Researcher: This site mixes exposed hydrophobic side chains with charged ones, so a binder has to cover the greasy patches while leaving the charges either paired or in water. The target is a type II toxin-antitoxin system toxin of the death-on-curing family, from an Acidimicrobiia bacterium.

Target sequence: MASRYLTVVEVLAIHQALVDEFGVVSGVRDMGALESAVFRPQTGYYDDPIAEAAALMESLIKNHPFFDGNKRVGLAAADIHLRMNGWYIVGDPRSIADNIIELIEERRLDQMTLDDLLRETTEER

Starting design, a 76-residue minibinder: MEVIDEEEFEEFMERNRDKIEEASEMFRELDEMLKEAGGDEEAIKMLINMAKEILKRYFLPYPRNYRLYRILRYLR

In silico complex, binder last:
């Protein structure tokens, strides 16, 4: 079955929820960067929802579409994409967050490393 | 213990599957309206808030022990 993909309005809504819940500073820095990130999973280069979520997350983090909260939007969007397509992130929240931070700090975060992380920490339901 | 988040996600998704599918159609409609809003900042804000309320109901967890929120807290 073909994947269900997030729209631009959904990612804007995710960001707004983070503004409300976590005190993220509001504002879109680059709408084109946002649109590009949202489109990337839909290009047909990705074989399953985990690969798609990794691409979405990488692009939201690296394209920097928002002034603040791009890491958290990236993960939240990936999580929602996965759940919409029958996949659920499991495992220890602290460990998952630490692994993401480590990838960023070591400049190793990309679609492939995120795919590895998500594939090891996600279950199909 | 925090590890119950998984069962909570599964139960929530199963209880709301039909409504979540309806929400997907609503998001597509809202996204089309967003594209047509142009520079109408008031309309754009309203569309984002409508989408946010739908997301909070079905995809962004209502329970505070939802695993995603725990991960997000550590990512600050």
């Amino acid at each position: 079955m073909a994947s269900r993909y997030l729209t631009v309005v959904e990612v804007l809504a995710i960001h707004q929820a983070l503004v409300d819940e976590f005190g993220v500073v509001s504002g879109v820095r680059d709408m084109g960067a946002l649109e590009s990130a949202v489109f990337r999973p839909q290009t047909g280069y990705y074989d399953d929802p985990i690969a798609e979520a990794a691409a979405l997350m990488e692009s939201l983090i690296k394209n920097h579409p928002f002034f603040d909260g791009n890491k958290r939007v990236g993960l939240a969007a990936a999580d929602i994409h996965l759940r919409m397509n029958g996949w659920y992130i499991v495992g220890d929240p602290r460990s998952i967050a630490d692994n993401i931070i480590e990838l960023i700090e070591e400049r190793r975060l990309d679609q492939m490393t995120l795919d590895d992380l998500l594939r090891e920490t996600t279950e199909e339901r | 213990m925090e590890v119950i988040d998984e069962e909570e996600f599964e139960e929530f998704m199963e209880r709301n599957r039909d409504k979540i599918e309806e929400a997907s159609e609503m998001f597509r409609e809202l996204d089309e309206m967003l594209k047509e809003a142009g520079g109408d900042e008031e309309a754009i804000k309203m569309l984002i808030n409508m989408a946010k309320e739908i997301l909070k109901r079905y995809f962004l967890p209502y329970p505070r022990n939802y695993r995603l929120y725990r991960i997000l807290r550590y990512l600050r």

Modeller: Every structure and outcome here is computed, and none is measured. Each variant is compared with the baseline, the best design up to that point.

Researcher: What happens with F59E and L75E together? Binder F59 rests on target I80 and M84, with a backbone hydrogen bond to R83. Binder L75 sits among target R72, L75, A97, I100 and I101.

Modeller: The modelled interface deteriorates sharply, and no reliable binding pose emerges. Both edits put a carboxylate against largely nonpolar surface, where shedding water is probably costly, though their effects cannot be separated.

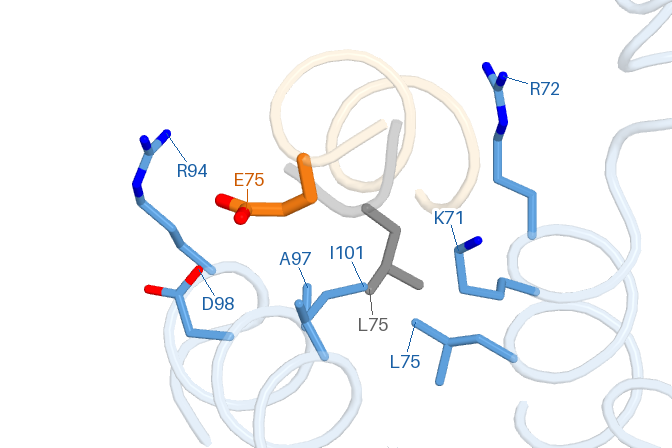
Binder edit L75E near target R72, L75, A97 and I101, with the old side chain in gray, the new one in orange and target residues in blue. Only one of the repeated predictions is pictured each time, with dashes for its possible hydrogen bonds; a bond that most other predictions lack is treated as absent in the text.

Researcher: And I71M? This helix 3 isoleucine contacts target L75, P93, I96 and A97.

Modeller: The predicted effect is neutral. Methionine trades target A97 for I89 and keeps the other partners, while a few contacts shift elsewhere. The patch seems to accept either hydrophobic shape. The baseline keeps isoleucine.

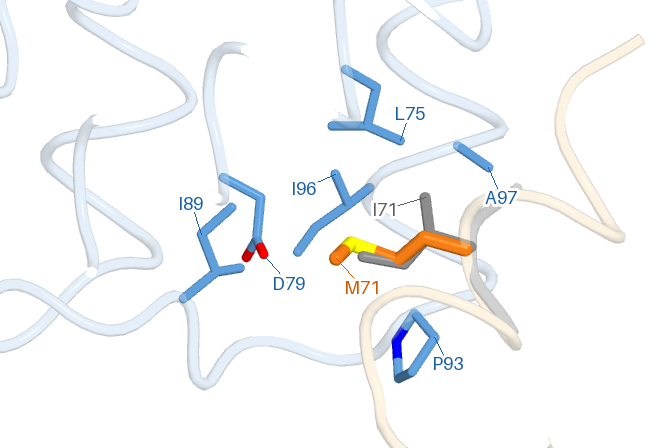
Binder edit I71M with target L75, I89, P93, I96 and A97.

Researcher: In helix 1, binder D31 lies against target T7 and V9 and hydrogen-bonds to the backbone of V8 and V9. What does D31N do?

Modeller: It leaves the modelled interface about level, and the baseline stays. Asparagine makes the same contacts, although binder Y66 loses a hydrogen bond to target R83. A neutral group of similar size apparently serves as well as the charged one.

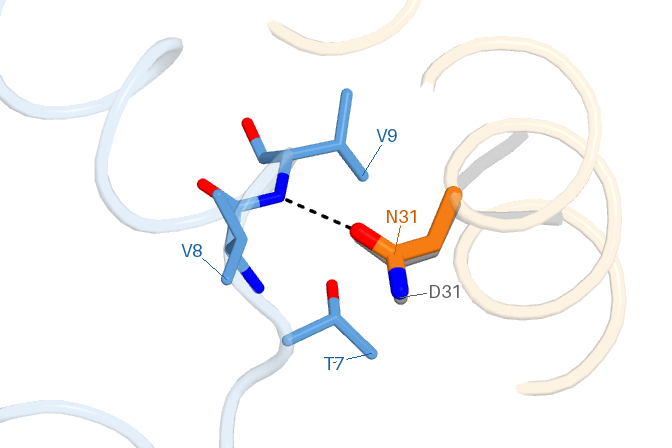
Binder edit D31N with target T7, V8 and V9.

Researcher: Binder R28 sits close to target R4, positive beside positive. How does R28L fare?

Modeller: There is no appreciable predicted effect, and the edit is not kept. Leucine removes the like-charge pairing but only grazes target T7. Perhaps the flexible arginines, screened by water, cost little to begin with.

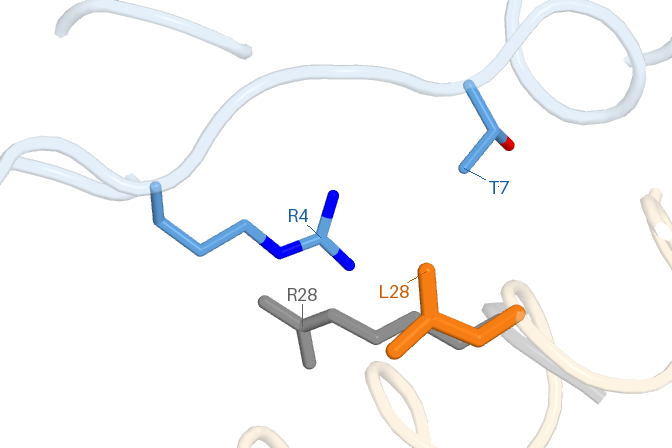
Binder edit R28L with target R4 and T7.

Researcher: What about E6Q, where the binder's glutamate just brushes target V90?

Modeller: The modelled interface is essentially unchanged. Glutamine skims target Y88, I89, V90 and R125 without a firm hold, which suggests that charge matters little at this edge. Glutamate stays.

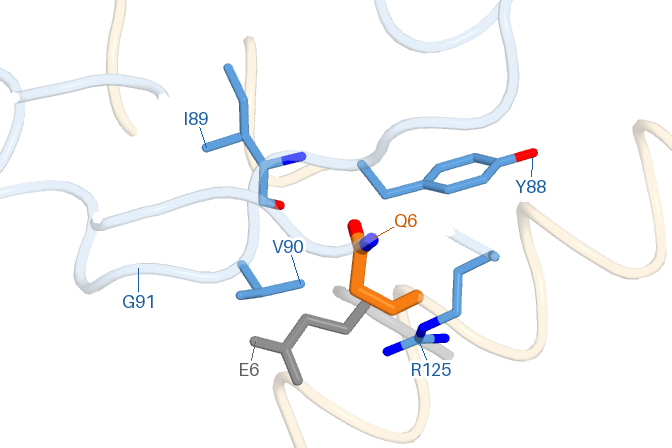
Binder edit E6Q with target Y88, I89, V90 and R125.

Researcher: Suppose D31N is paired with F59L. Binder D31 holds the target backbone at V8 and V9, and F59, in helix 2, covers target I80 and M84.

Modeller: The modelled interface improves, and both edits enter the baseline. Each new residue keeps its predecessor's contacts, including the backbone hydrogen bond from binder position 59 to target R83. Binder K56 gains a salt bridge to target E21, while Y66 again loses its bond to R83. Since D31N alone is neutral, the gain probably comes from F59L or the combination. Leucine may fit this patch more comfortably than a rigid ring.

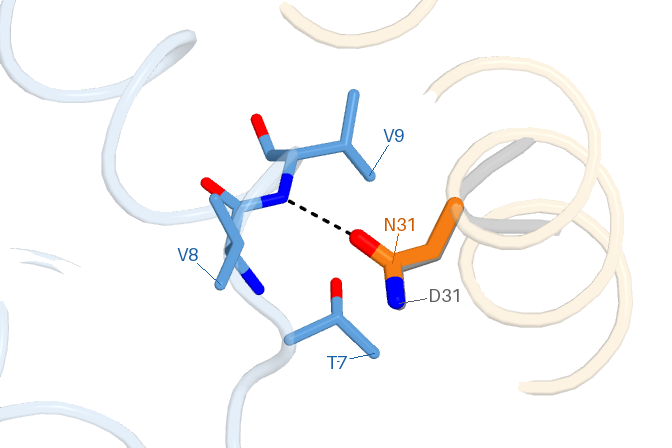
Binder edit D31N with target T7, V8 and V9.

Researcher: How do L55W and L72Y work out? Binder L55 touches target I14, and binder L72 nestles against target F22, R72 and L75.

Modeller: Their predicted effect is strongly negative, with the binder no longer placed convincingly. Large aromatics may overcrowd spaces that suit leucine, but either edit, or both, could be responsible.

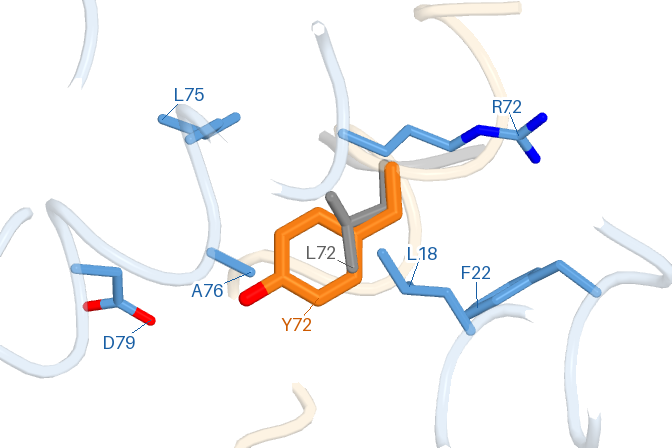
Binder edit L72Y with target L18, F22, R72 and L75.

Researcher: Binder R73, in helix 3, has only glancing contact with target F22. What comes of R73A?

Modeller: The modelled interface deteriorates. Alanine still grazes F22, and elsewhere binder E21 even gains a salt bridge to target R4, while binder Y66 recovers its bond to target R83. The contacts do not explain the loss.

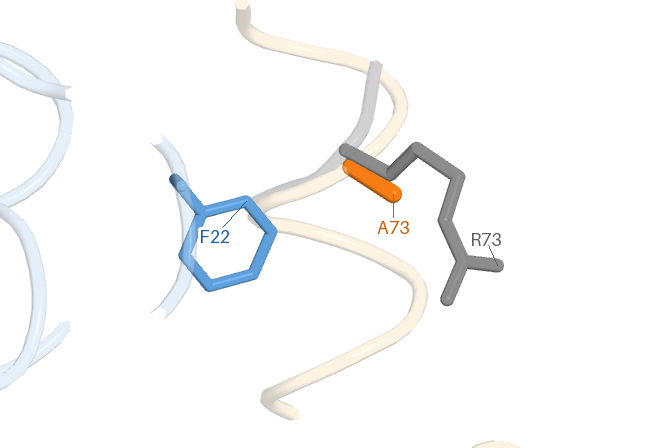
Binder edit R73A with target F22.

Researcher: And R76N? The binder's C-terminal arginine lightly touches target K71 and R72.

Modeller: The predicted effect is negative. Asparagine has the same faint contacts. Removing a positive charge near a lysine and an arginine might be expected to help, so local electrostatics gives no explanation.

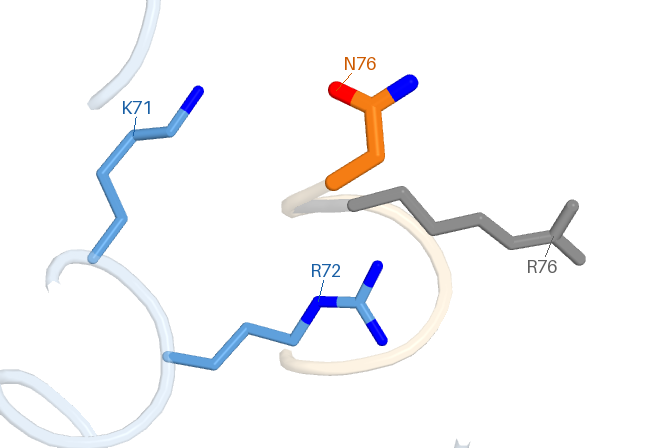
Binder edit R76N with target K71 and R72.

Researcher: N31Q lengthens the binder side chain that lies on target T7 and V9 and bonds to the backbone of V8 and V9. What follows?

Modeller: A large deterioration of the modelled interface. Glutamine keeps the backbone hydrogen bonds and the V9 contact but loses T7, and binder F27 now touches target V9. With aspartate and asparagine both tolerated, length is the likely issue: an extra methylene may allow those bonds only in a less favorable arrangement.

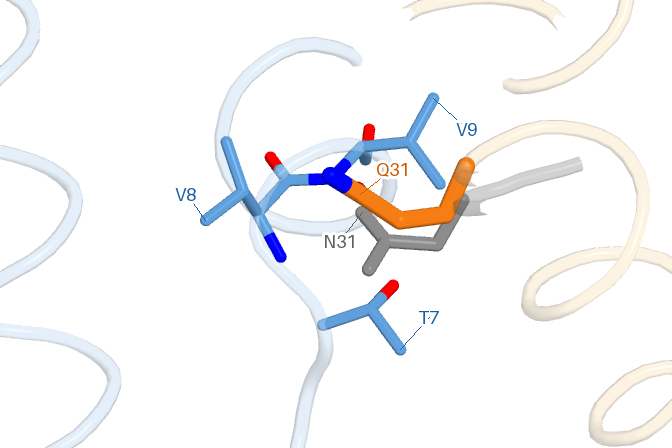
Binder edit N31Q with target T7, V8 and V9.

Researcher: What about N31M with L75I? Binder N31 bonds to that same stretch of target backbone, and binder L75 contacts target R72, L75, A97, I100 and I101.

Modeller: The predicted effect is severely negative, and the complex has no dependable arrangement. Methionine cannot supply asparagine's hydrogen bonds, and isoleucine branches closer to the backbone than leucine, which may spoil the fit. Neither edit is tested alone, so the cause stays open.

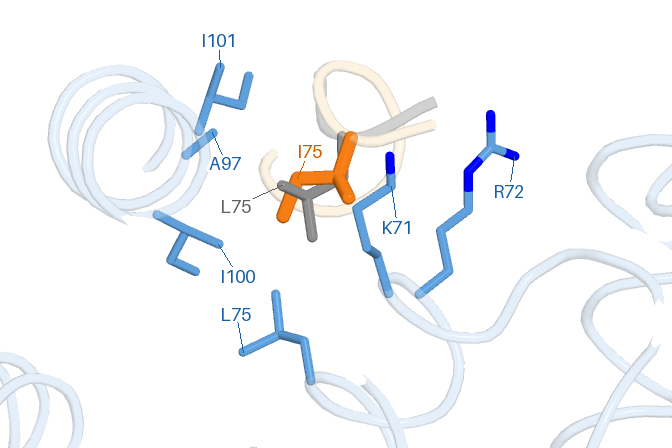
Binder edit L75I with target R72, L75, A97, I100 and I101.

Researcher: Early in helix 1, binder F9 leans on target R83 and Y88. How does F9M compare?

Modeller: Here the predicted effect is positive, and F9M joins D31N and F59L in the baseline. Methionine has the same partners, so the contacts alone don't account for the gain. A flexible chain may settle against the arginine stem and tyrosine ring more easily.

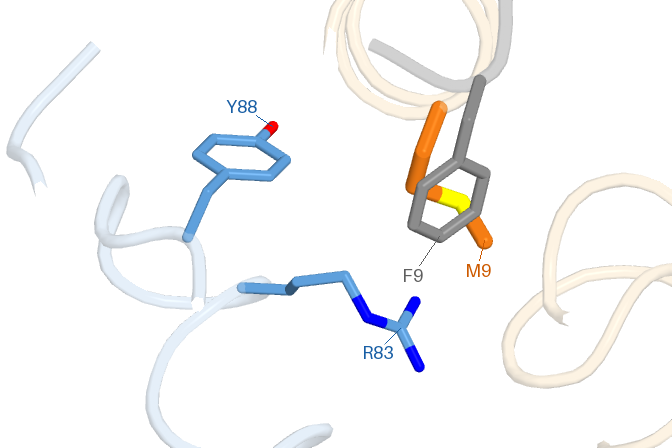
Binder edit F9M with target R83 and Y88.

Researcher: Take M9Y with Y74R. Binder M9 rests on target R83 and Y88, and binder Y74 lies across target P93, R94 and A97.

Modeller: With this pair the modelled interface deteriorates. Binder Y9 gains a hydrogen bond to target R83, but both it and binder M13 lose touch with Y88. Binder R74 gives up target P93 and brings a positive charge close to R94. Lost packing and repulsion could each contribute, and the new hydrogen bond evidently does not compensate.

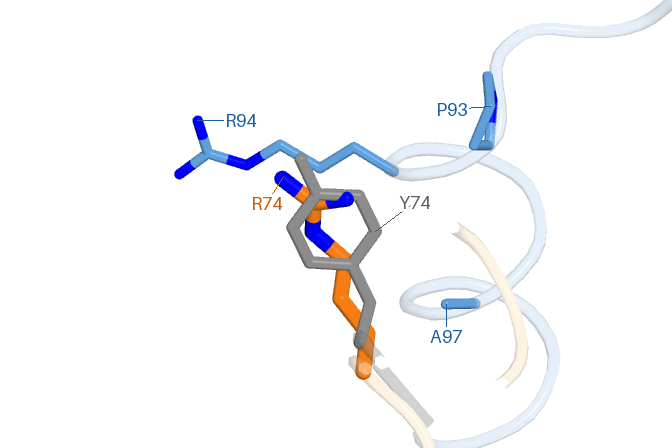
Binder edit Y74R with target P93, R94 and A97.

Researcher: Binder I20, in helix 1, makes no consistent contact with the target. What does I20M do?

Modeller: Its predicted effect is negative. Methionine only just reaches target M84, which hardly explains the result. Isoleucine may help support the binder's own fold, but that is conjecture.

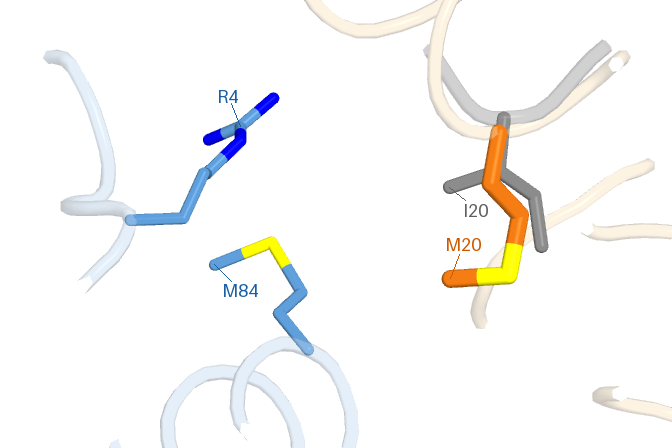
Binder edit I20M with target R4 and M84.

Researcher: And L68F? This helix 3 leucine sits against target L75, A76 and D79.

Modeller: The modelled interface deteriorates markedly. Phenylalanine keeps target L75 and D79 but loses A76, and binder M9 and M13 both come away from target R83. The ring is probably too bulky to seat as leucine does, and may prop the surfaces apart.

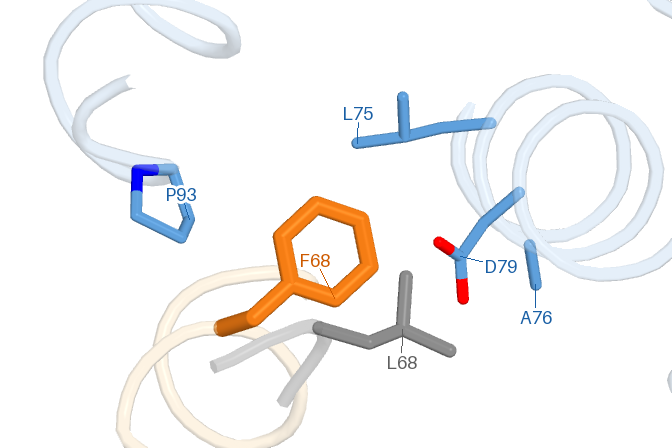
Binder edit L68F with target L75, A76 and D79.

Researcher: Binder L60, in the loop after helix 2, touches target I80. What is the result of L60A?

Modeller: The predicted effect is large and negative. Alanine has no lasting target contact, binder L59 also loses target I80, and binder M13 loses target R83. The leucine seems both to cover I80 and to help hold its neighbours in place.

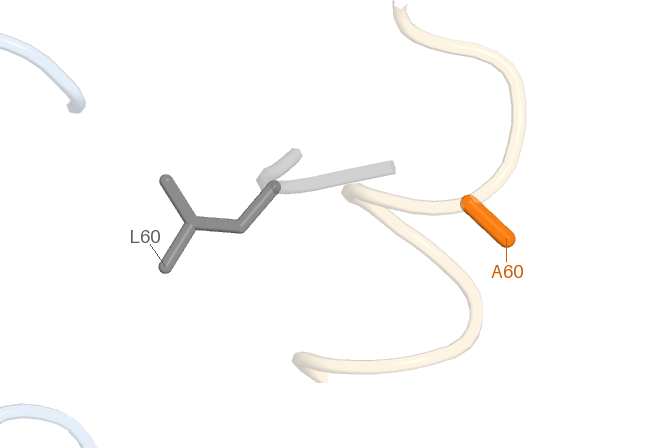
Binder edit L60A, with the old binder overlaid on the new pose and no target residue near enough to be drawn.

Researcher: Which design is best overall?

Modeller: The one carrying F9M, D31N and F59L. Its modelled interface improves on the starting design's and is predicted with confidence.

Final design: MEVIDEEEMEEFMERNRDKIEEASEMFRELNEMLKEAGGDEEAIKMLINMAKEILKRYLLPYPRNYRLYRILRYLR

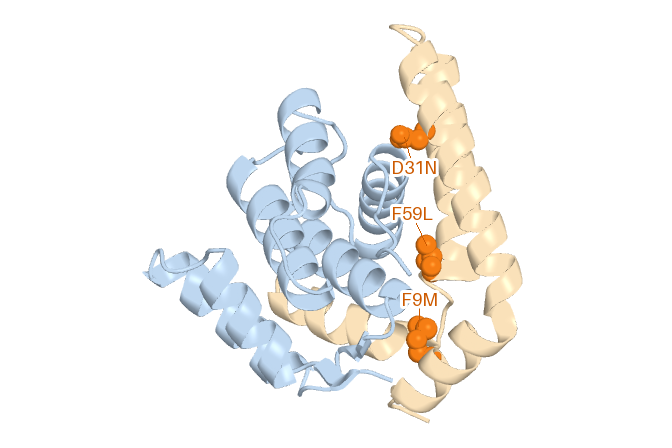
The whole final complex, with the target in pale blue, the binder in pale orange and side chains that differ from the start as orange spheres.

Researcher: So what does this target want from a binder?

Modeller: The predictions favor closely fitted, medium-sized hydrophobic side chains. That means leucine at binder positions 59 and 60 over target I80 and M84, leucine at 68 against target L75 and A76, and methionine at 9 against target R83 and Y88. Binder position 71 takes isoleucine or methionine. Binder L55, L72, Y74 and L75 cover further nonpolar surface and look worth keeping, though they are only changed in paired edits.

Among polar contacts, the predictions favor a short hydrogen-bonding side chain, asparagine or aspartate, at binder position 31, facing the target backbone at V8 and V9. The final model also has salt bridges from binder E10 to target R125 and from binder K52 to target D20, neither tested by an edit.

They argue against lengthening binder position 31, putting a ring at 68 or trimming 60 to alanine and, less directly, against charges or extra bulk on the hydrophobic patches. Sparse contact does not make a position free to change: binder positions 6 and 28 tolerate their edits, but the predictions favor leaving I20, R73 and R76 as they are.